# Reading a nanobody interface on a bacterial methyltransferase

The target is a bacterial class I SAM-dependent methyltransferase, or possibly one domain of it. The modelled site combines a strand spanning the middle of the interface with two neighboring helices.

Target sequence: MQFSEILIASYENHARERESSASNEFKEQEKHEFQKYLRSERRNTILELGCGPGHDARSFQEQGFQILAIDAAPTMVQLAKQKGVNARILDCYDLDQMVETFDAVYSMNCLLHIPQNDILHILDLISARLNEGGLLYLGLWGGEDFEGIWEKDRYEPKRFFSFRKTETLLSVVHQSFEVEYFRRIEAQKSMFFNSLISRKR

Starting nanobody: QVQLVESGGGLVQPGGSLRLSCAASGFTFSDYAMTWVRQAPGKGPEWIALIFDDGRTLRTDSTKGRFTISRDNAKNTLYLQMTSLKPEDTALYYCAKMRRSEDDRHYRGPGTQVTVSS

Predicted structure:
Amino acid sequence: MQFSEILIASYENHARERESSASNEFKEQEKHEFQKYLRSERRNTILELGCGPGHDARSFQEQGFQILAIDAAPTMVQLAKQKGVNARILDCYDLDQMVETFDAVYSMNCLLHIPQNDILHILDLISARLNEGGLLYLGLWGGEDFEGIWEKDRYEPKRFFSFRKTETLLSVVHQSFEVEYFRRIEAQKSMFFNSLISRKR
Amino acid sequence: QVQLVESGGGLVQPGGSLRLSCAASGFTFSDYAMTWVRQAPGKGPEWIALIFDDGRTLRTDSTKGRFTISRDNAKNTLYLQMTSLKPEDTALYYCAKMRRSEDDRHYRGPGTQVTVSS
């Protein structure tokens, strides 16, 4: 199974705009918390899922980590490479095609595009890319459970989302990982940002 | 040294109730979020509930509201109140201490066995 062609087209159409967007302060704080977590355990090799134009991947490189960044959208990978990021076109559904393993996986607002029926499979693919005791960072918008084309989306074509309430997210992650760090950051009515650091079982 | 010790498990009839306890020591209990997780024979672990340091709780939909997490910070103890127990609730139940920062460690207890059988 793959990300839909519609989802990829949406990100392709908005790649340059996304490259010029400012990062959210709380997302930067959570990224730095994960970097400190990794340093405390001397973990150095990272796979980023859904790297977009490469801002986070570049941040990890500047902090001395070895990162491989993947995205299904070719223009996003091109923008990441222009920043000096080691980036590759790869769909997260195709992670079983990789031979590399990593100390950690970092995913910011990528897995909210994975349907409910597939999320356990994707988490298993992620687990298979981790070394023993490896870590997974997930940062995801959520709120009430919702799955489908997000009618309020300003991107064209409008993107598919699977927004999960926090309990749903914790339940699916715990099947392959043990959650060690969790924060829920309230942003808007009924919308939360869930930030998790989990350890491979 | 951080220590988590669960108790209150045992053999119980279907429809029965149990209260599990997790006695915590070696850290400032009131500062940490705590969880309950269970593992049935031949299955992977299943998250049951989380309680934040401020007392707010989250729980899995899979137990359909039958289990309630709580804490008593004066006694350094975490609880899981289980009601309307079913055979599928048979599992090893353990508590875990969440990390707050890079200076903390995640710890889990050895667990307490709950067996629901006639």

Every structure and outcome here is computed, so the rankings reflect predicted interface quality and not measured affinity. Each variant is built on, and compared with, the best design so far, called the incumbent. Numbering runs sequentially along each chain and follows no antibody scheme.

## The CDR loops at the strand and helix

The first variant combines Ala33Ile, Phe52Tyr and Glu102Asp. In the binder, CDR1's Ala33 has no stable contact, CDR2's Phe52 rests on target Phe182, and CDR3's Glu102 pairs with target Lys36 while sitting near the like-charged target Glu33. The combination ranks higher and becomes the incumbent.

Tyr52 stays against target Phe182, Ile33 grazes it, and binder Leu50 and Met98 now meet it too. Asp102 loses both the salt bridge and the close like charge. Fuller packing or reduced repulsion may help, but no single change can take the credit.

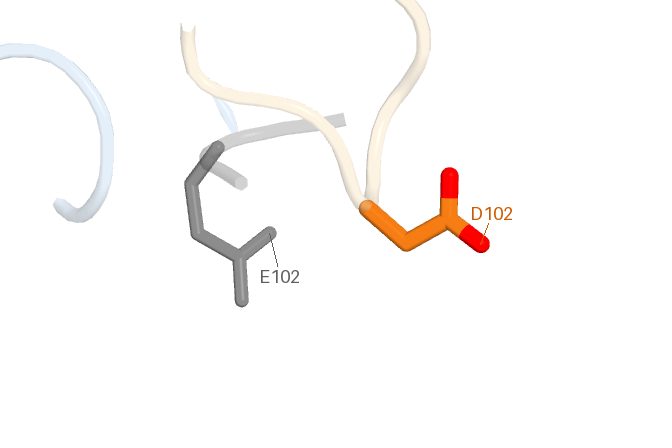
Glu102Asp with the old binder laid onto the new pose; close-ups show old side chains in gray, new ones in orange and target residues in blue, though none is near enough to draw here. Throughout, dashed lines are the polar contacts of just the one model drawn; the discussion ignores those that don't recur across predictions.

Tyr52Phe removes the hydroxyl from the ring lying against target Phe182. The variant is a far poorer predicted binder and cannot be placed reliably on the target. The contacts do not explain why.

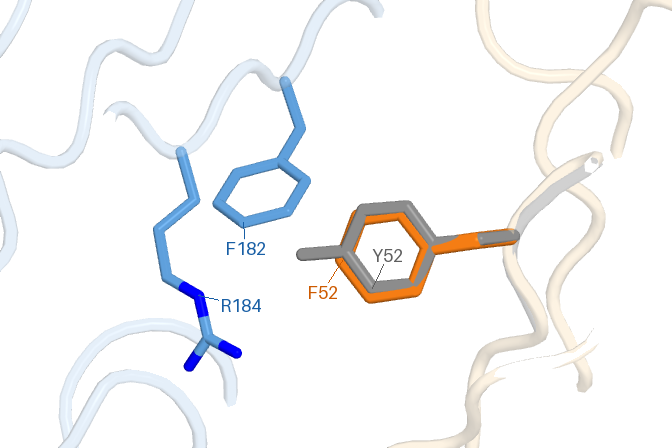
Tyr52Phe laid onto the earlier pose, beside target Phe182 and Arg184.

Asp102Ala trims a CDR3 residue that only brushes target Lys36. The change is predicted to be advantageous and is carried forward. Ala102 nestles against target Lys36 and Tyr37 and forms a backbone hydrogen bond with target Glu33. Binder Arg99 also gains a salt bridge to target Glu180, and binder Arg100 a backbone hydrogen bond with target Arg183. A small, neutral side chain probably lets the loop settle closer.

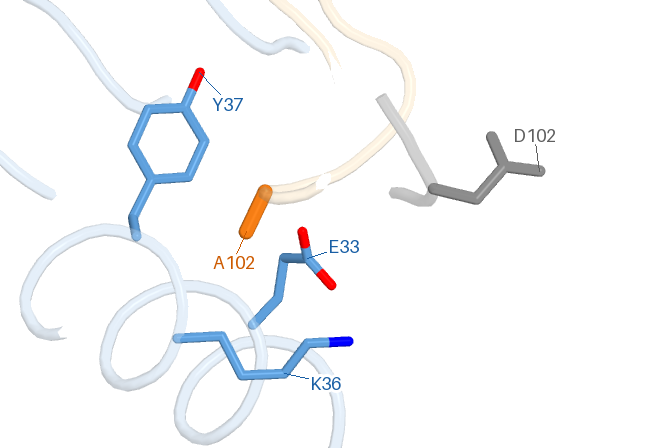
Asp102Ala with the old binder laid onto the new pose, near target Glu33, Lys36 and Tyr37.

Leu50Val, Ser101Gly and His106Ala come together. Leu50 in CDR2 contacts target Phe182, while in CDR3 Ser101 skims target Glu33 and Tyr181 and His106 lies against target Glu178 and Glu180. This variant ranks far lower, with no dependable docking. Lost packing and a floppier loop could both contribute.

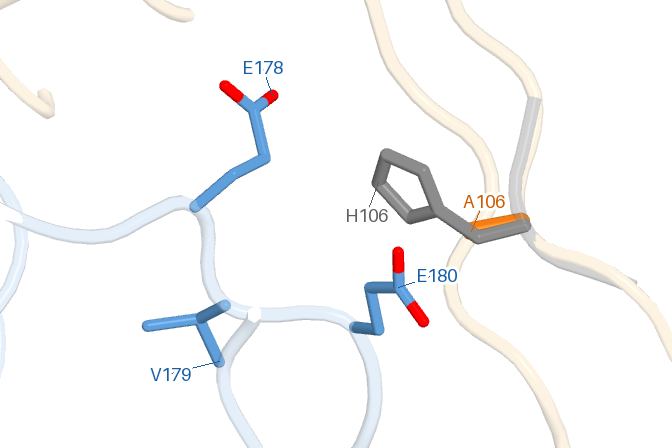
His106Ala beside target Glu178, Val179 and Glu180.

Ala102Leu enlarges the side chain tucked against target Lys36 and Tyr37. The result is expected to be a much weaker binder. Leucine makes only glancing contact with target Lys36 and Ser40, and the backbone hydrogen bond disappears, suggesting that extra bulk holds the loop off the helix.

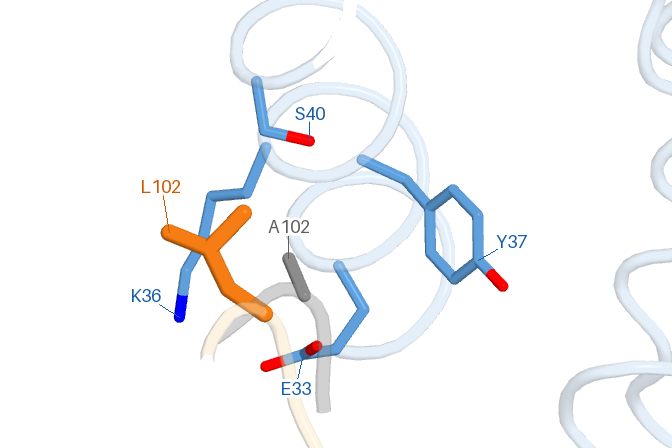
Ala102Leu with target Glu33, Lys36, Tyr37 and Ser40.

## CDR3 along the target strand

The next variant pairs Ile33Gly with Arg99Pro. Ile33 grazes target Phe182. Arg99 hydrogen-bonds to target Tyr37, forms salt bridges with target Glu41 and Glu180, and pairs its backbone with that of Glu180. The pair is predicted to be severely damaging, and no trustworthy pose emerges. Proline lacks a backbone NH and could disrupt that pairing, though the glycine may share the blame.

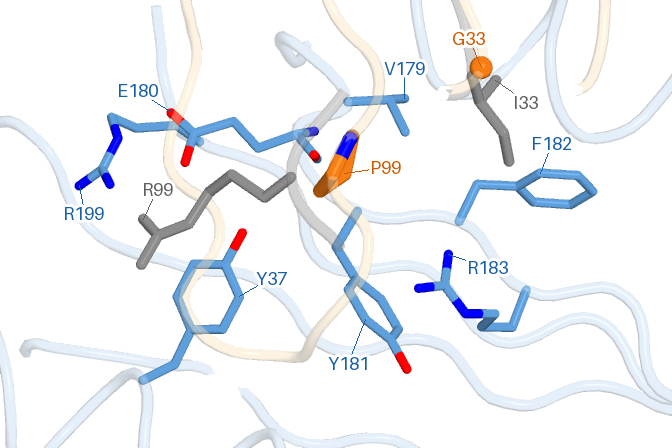
Arg99Pro and Ile33Gly laid onto the earlier pose, with target Tyr37, Val179 through Arg183, and Arg199.

Tyr52Asp and His106Ala replace two rings, one on target Phe182 and the other on target Glu178 and Glu180. They are predicted to be tolerated, ranking about level with the incumbent, which stays. Asp52 has no lasting contact, Ala106 keeps only target Glu180, and binder Met98 loses target Tyr181. Neither ring appears essential in this background.

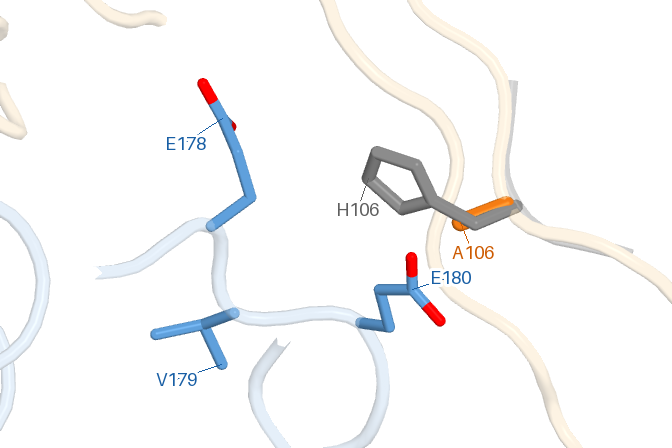
His106Ala facing target Glu178, Val179 and Glu180.

Arg100Glu, Ala102Arg and His106Asp rearrange the charges of CDR3. The old residues meet the target at Arg183, at the helix around Lys36, and at Glu178 and Glu180, respectively. By the score this variant is far inferior, and its placement is uncertain. An aspartate facing glutamates, a bulky arginine at the helix and the charge reversal at binder position 100 are all plausible causes.

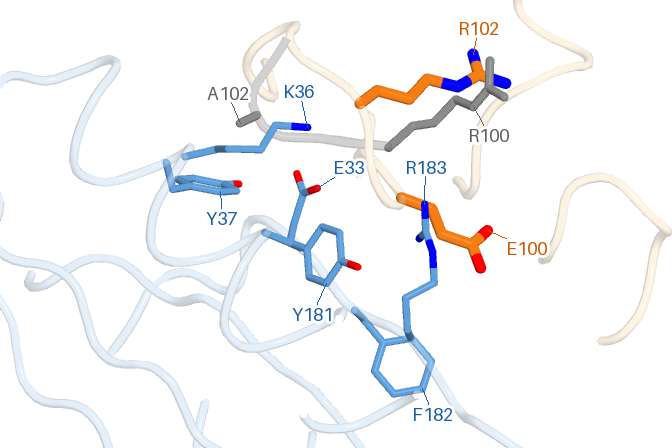
Ala102Arg and Arg100Glu laid onto the earlier pose, with target Glu33, Lys36, Tyr37 and Tyr181 through Arg183.

Leu50Val, Arg100Ala and His106Pro alter the binder's contacts with target Phe182, Arg183, and Glu178 and Glu180, respectively. The variant ranks far below the incumbent. Val50 only brushes target Leu170, Ala100 skims target Tyr181, and Pro106 retains target Glu180. Binder Met98 also loses target Val179 and Tyr181, so the hold on the strand seems to loosen broadly.

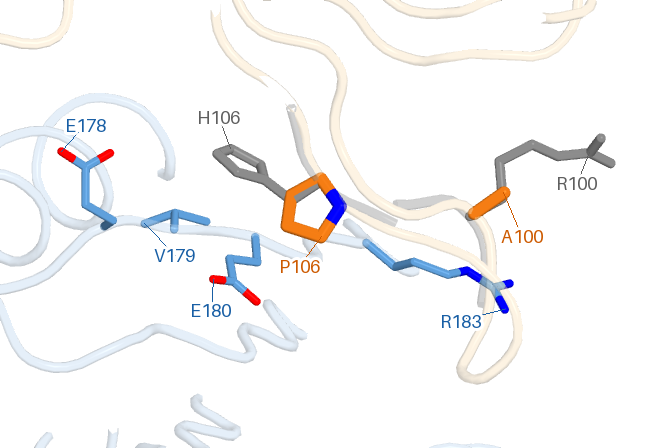
His106Pro and Arg100Ala with target Glu178, Val179, Glu180 and Arg183.

Tyr52Phe now accompanies Met98Leu. Tyr52 rests on target Phe182, and Met98 in CDR3 stretches along target Val179 through Phe182. This is a better predicted binder and the new incumbent. Phe52 touches target Phe182 and Arg184, while Leu98 keeps only target Glu180, so more contact does not obviously explain the gain. Tyr52Phe alone ranks far lower in the earlier background, which suggests that its effect depends on binder Leu98, Ala102 or both.

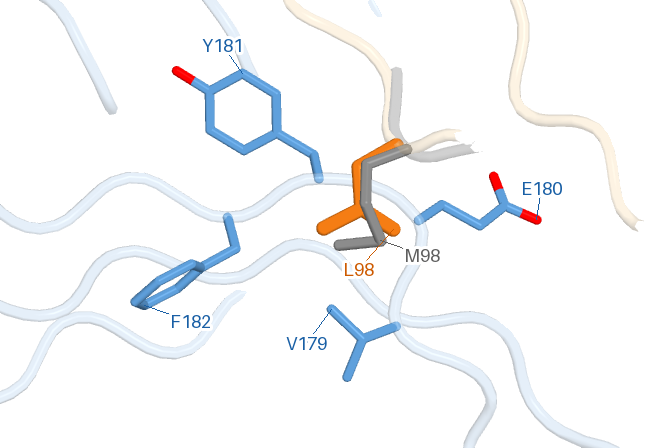
Met98Leu alongside target Val179 through Phe182.

## CDR2 and CDR3 across the site

Leu58Ile reshapes a CDR2 side chain lying against target Thr166 and Glu167. The variant ranks lower. Isoleucine keeps only the Thr166 contact, perhaps because branching nearer the backbone fits this helix less well.

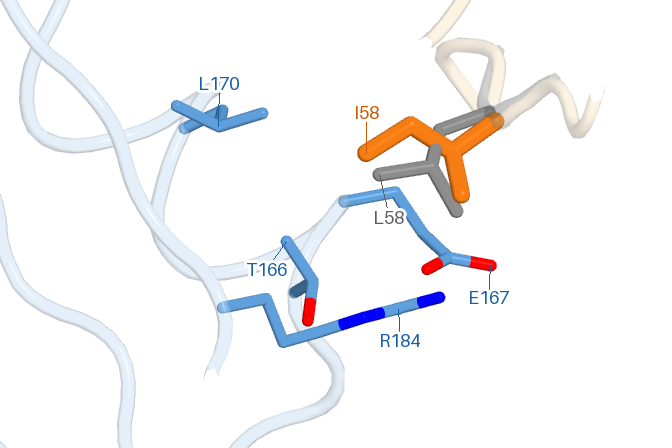
Leu58Ile with target Thr166, Glu167, Leu170 and Arg184.

Leu50Ile comes with Arg99Asn. Leu50 contacts target Phe182, and Arg99 hydrogen-bonds to target Tyr37 and the Glu180 backbone. A weaker binder is expected. Ile50 reaches target Leu170 as well as Phe182. Asn99 preserves both hydrogen bonds but leans on target Tyr181 instead of Tyr37, and binder His106 no longer packs against target Glu178. Arginine's long reach may matter, though neither change is tested alone.

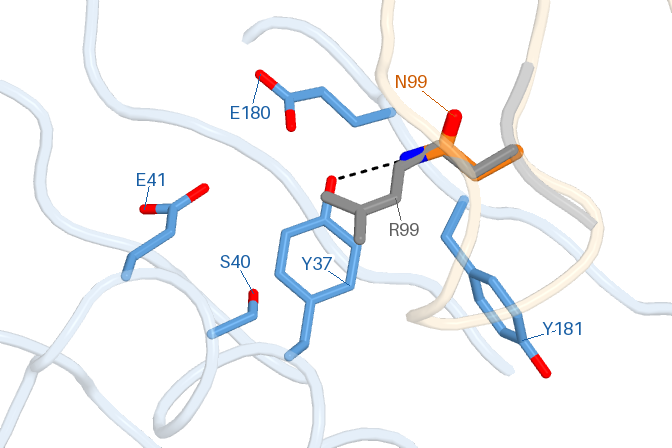
Arg99Asn among target Tyr37, Ser40, Glu41, Glu180 and Tyr181.

Arg59Trp in CDR2 and Ser101Arg in CDR3 replace residues with only light contacts, the first to target Glu167 and the second to target Glu33 and Tyr181. Together they are predicted to be strongly damaging. Both new side chains remain peripheral. Binder Arg99 gains target Tyr181, but framework Asp61 loses its salt bridge to target Lys165, which may account for some of the drop.

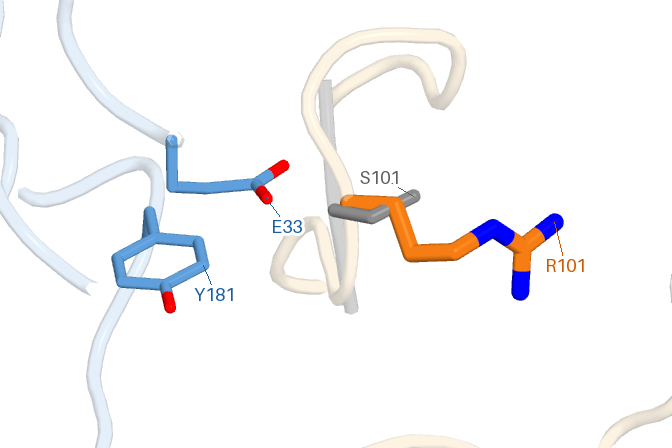
Ser101Arg near target Glu33 and Tyr181.

Another variant combines Leu50Val, Ala102Pro and His106Ser. Leu50 meets target Phe182, Ala102 fits against target Glu33, Lys36 and Tyr37, and His106 hydrogen-bonds to target Glu178. It is a much poorer predicted binder, without a reliable pose. Proline may distort the loop at the helix, but the three effects cannot be separated.

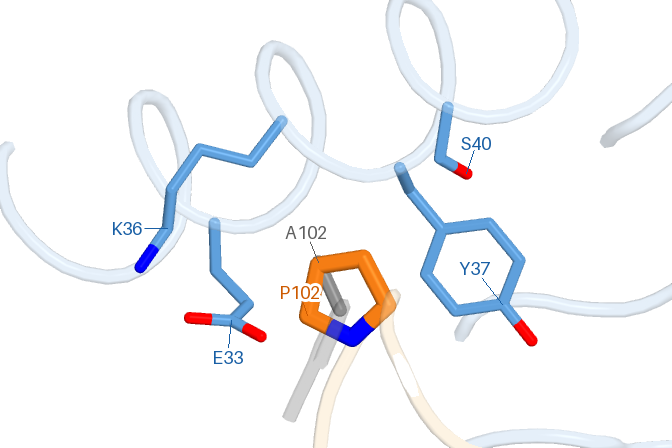
Ala102Pro beside target Glu33, Lys36, Tyr37 and Ser40.

On its own, Arg100Glu reverses the charge of the residue that shares a backbone hydrogen bond with target Arg183. It ranks far lower. The bond vanishes, leaving faint contacts with target Tyr181 through Arg183, and the nanobody shifts. Binder Phe52 gains target Thr166, Glu167 and Leu170, framework Trp47 loses the latter two, and framework Pro45 leaves target Arg201. The side chain at binder position 100 apparently helps set the pose, even though its contact involves backbone.

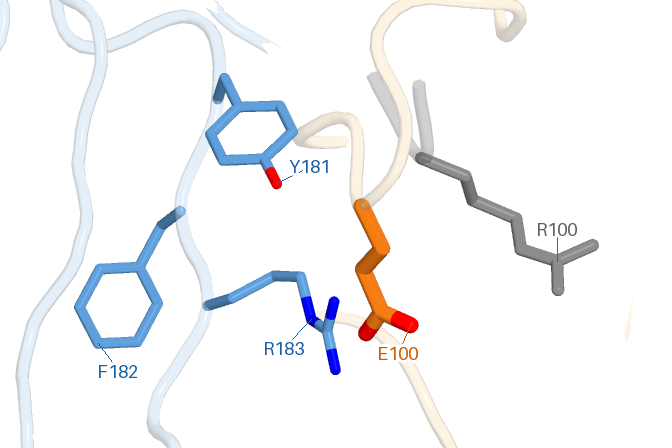
Arg100Glu with target Tyr181, Phe182 and Arg183.

Leu58Ser puts a small polar residue where leucine covers target Thr166 and Glu167. The variant is far inferior by the score. Serine keeps only Glu167, and a new salt bridge from binder Arg56 to target Glu186 does not compensate. Alongside Leu58Ile, this suggests that both leucine's size and its shape count.

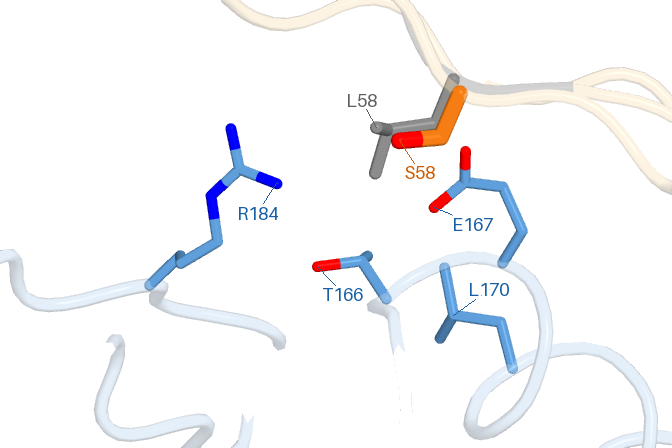
Leu58Ser near target Thr166, Glu167, Leu170 and Arg184.

Phe52Leu, Leu98Asn and Arg100Pro affect three contacts with the target strand: Phe52 with target Phe182 and Arg184, Leu98 with target Glu180, and Arg100 with target Arg183. Binding is expected to be much weaker, and no convincing pose is found. Reduced hydrophobic packing and a constrained backbone are possible reasons.

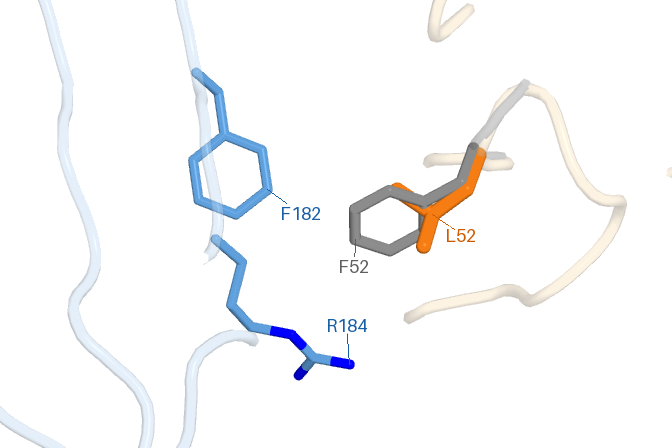
Phe52Leu laid onto the earlier pose, beside target Phe182 and Arg184.

## The whole interface

The best design of the series is the incumbent formed by Tyr52Phe and Met98Leu. It differs from the start by Ala33Ile, Met98Leu and Glu102Ala, ranks far above it, and has a confidently predicted interface.

Final sequence: QVQLVESGGGLVQPGGSLRLSCAASGFTFSDYIMTWVRQAPGKGPEWIALIFDDGRTLRTDSTKGRFTISRDNAKNTLYLQMTSLKPEDTALYYCAKLRRSADDRHYRGPGTQVTVSS

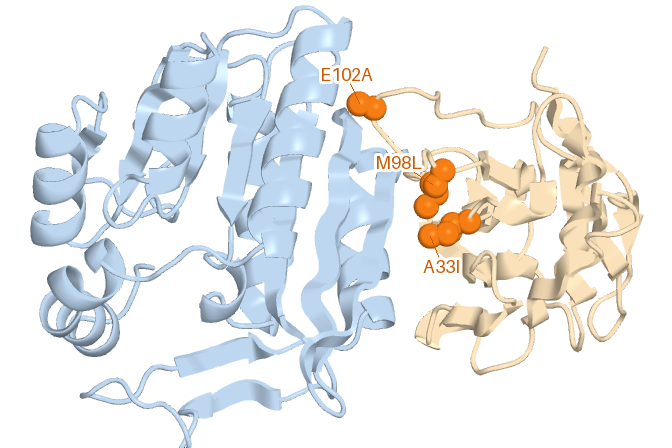
The final complex, with the target pale blue, the binder pale orange and side chains that differ from the start as orange spheres.

The predictions favor a CDR3 that lies close along the target strand and the adjacent helix. That means keeping binder Arg99 and Arg100, with their backbone hydrogen bonds to target Glu180 and Arg183, and a small, neutral Ala102 against target Lys36 and Tyr37. At the other helix they favor binder Leu58, while framework Trp47, Thr60 and Asp61 supply contacts at positions left unvaried. Hydrophobic binder residues Leu50, Phe52 and Leu98 cover the strand, although the preference at position 52 depends on context and His106 can give way to alanine in one combination.

The clearest things to avoid in the binder are leucine or aspartate at position 102, glutamate at 100, and isoleucine or serine at 58. Prolines in CDR3 and valine at 50 also rank poorly whenever they appear, but always in company with other changes.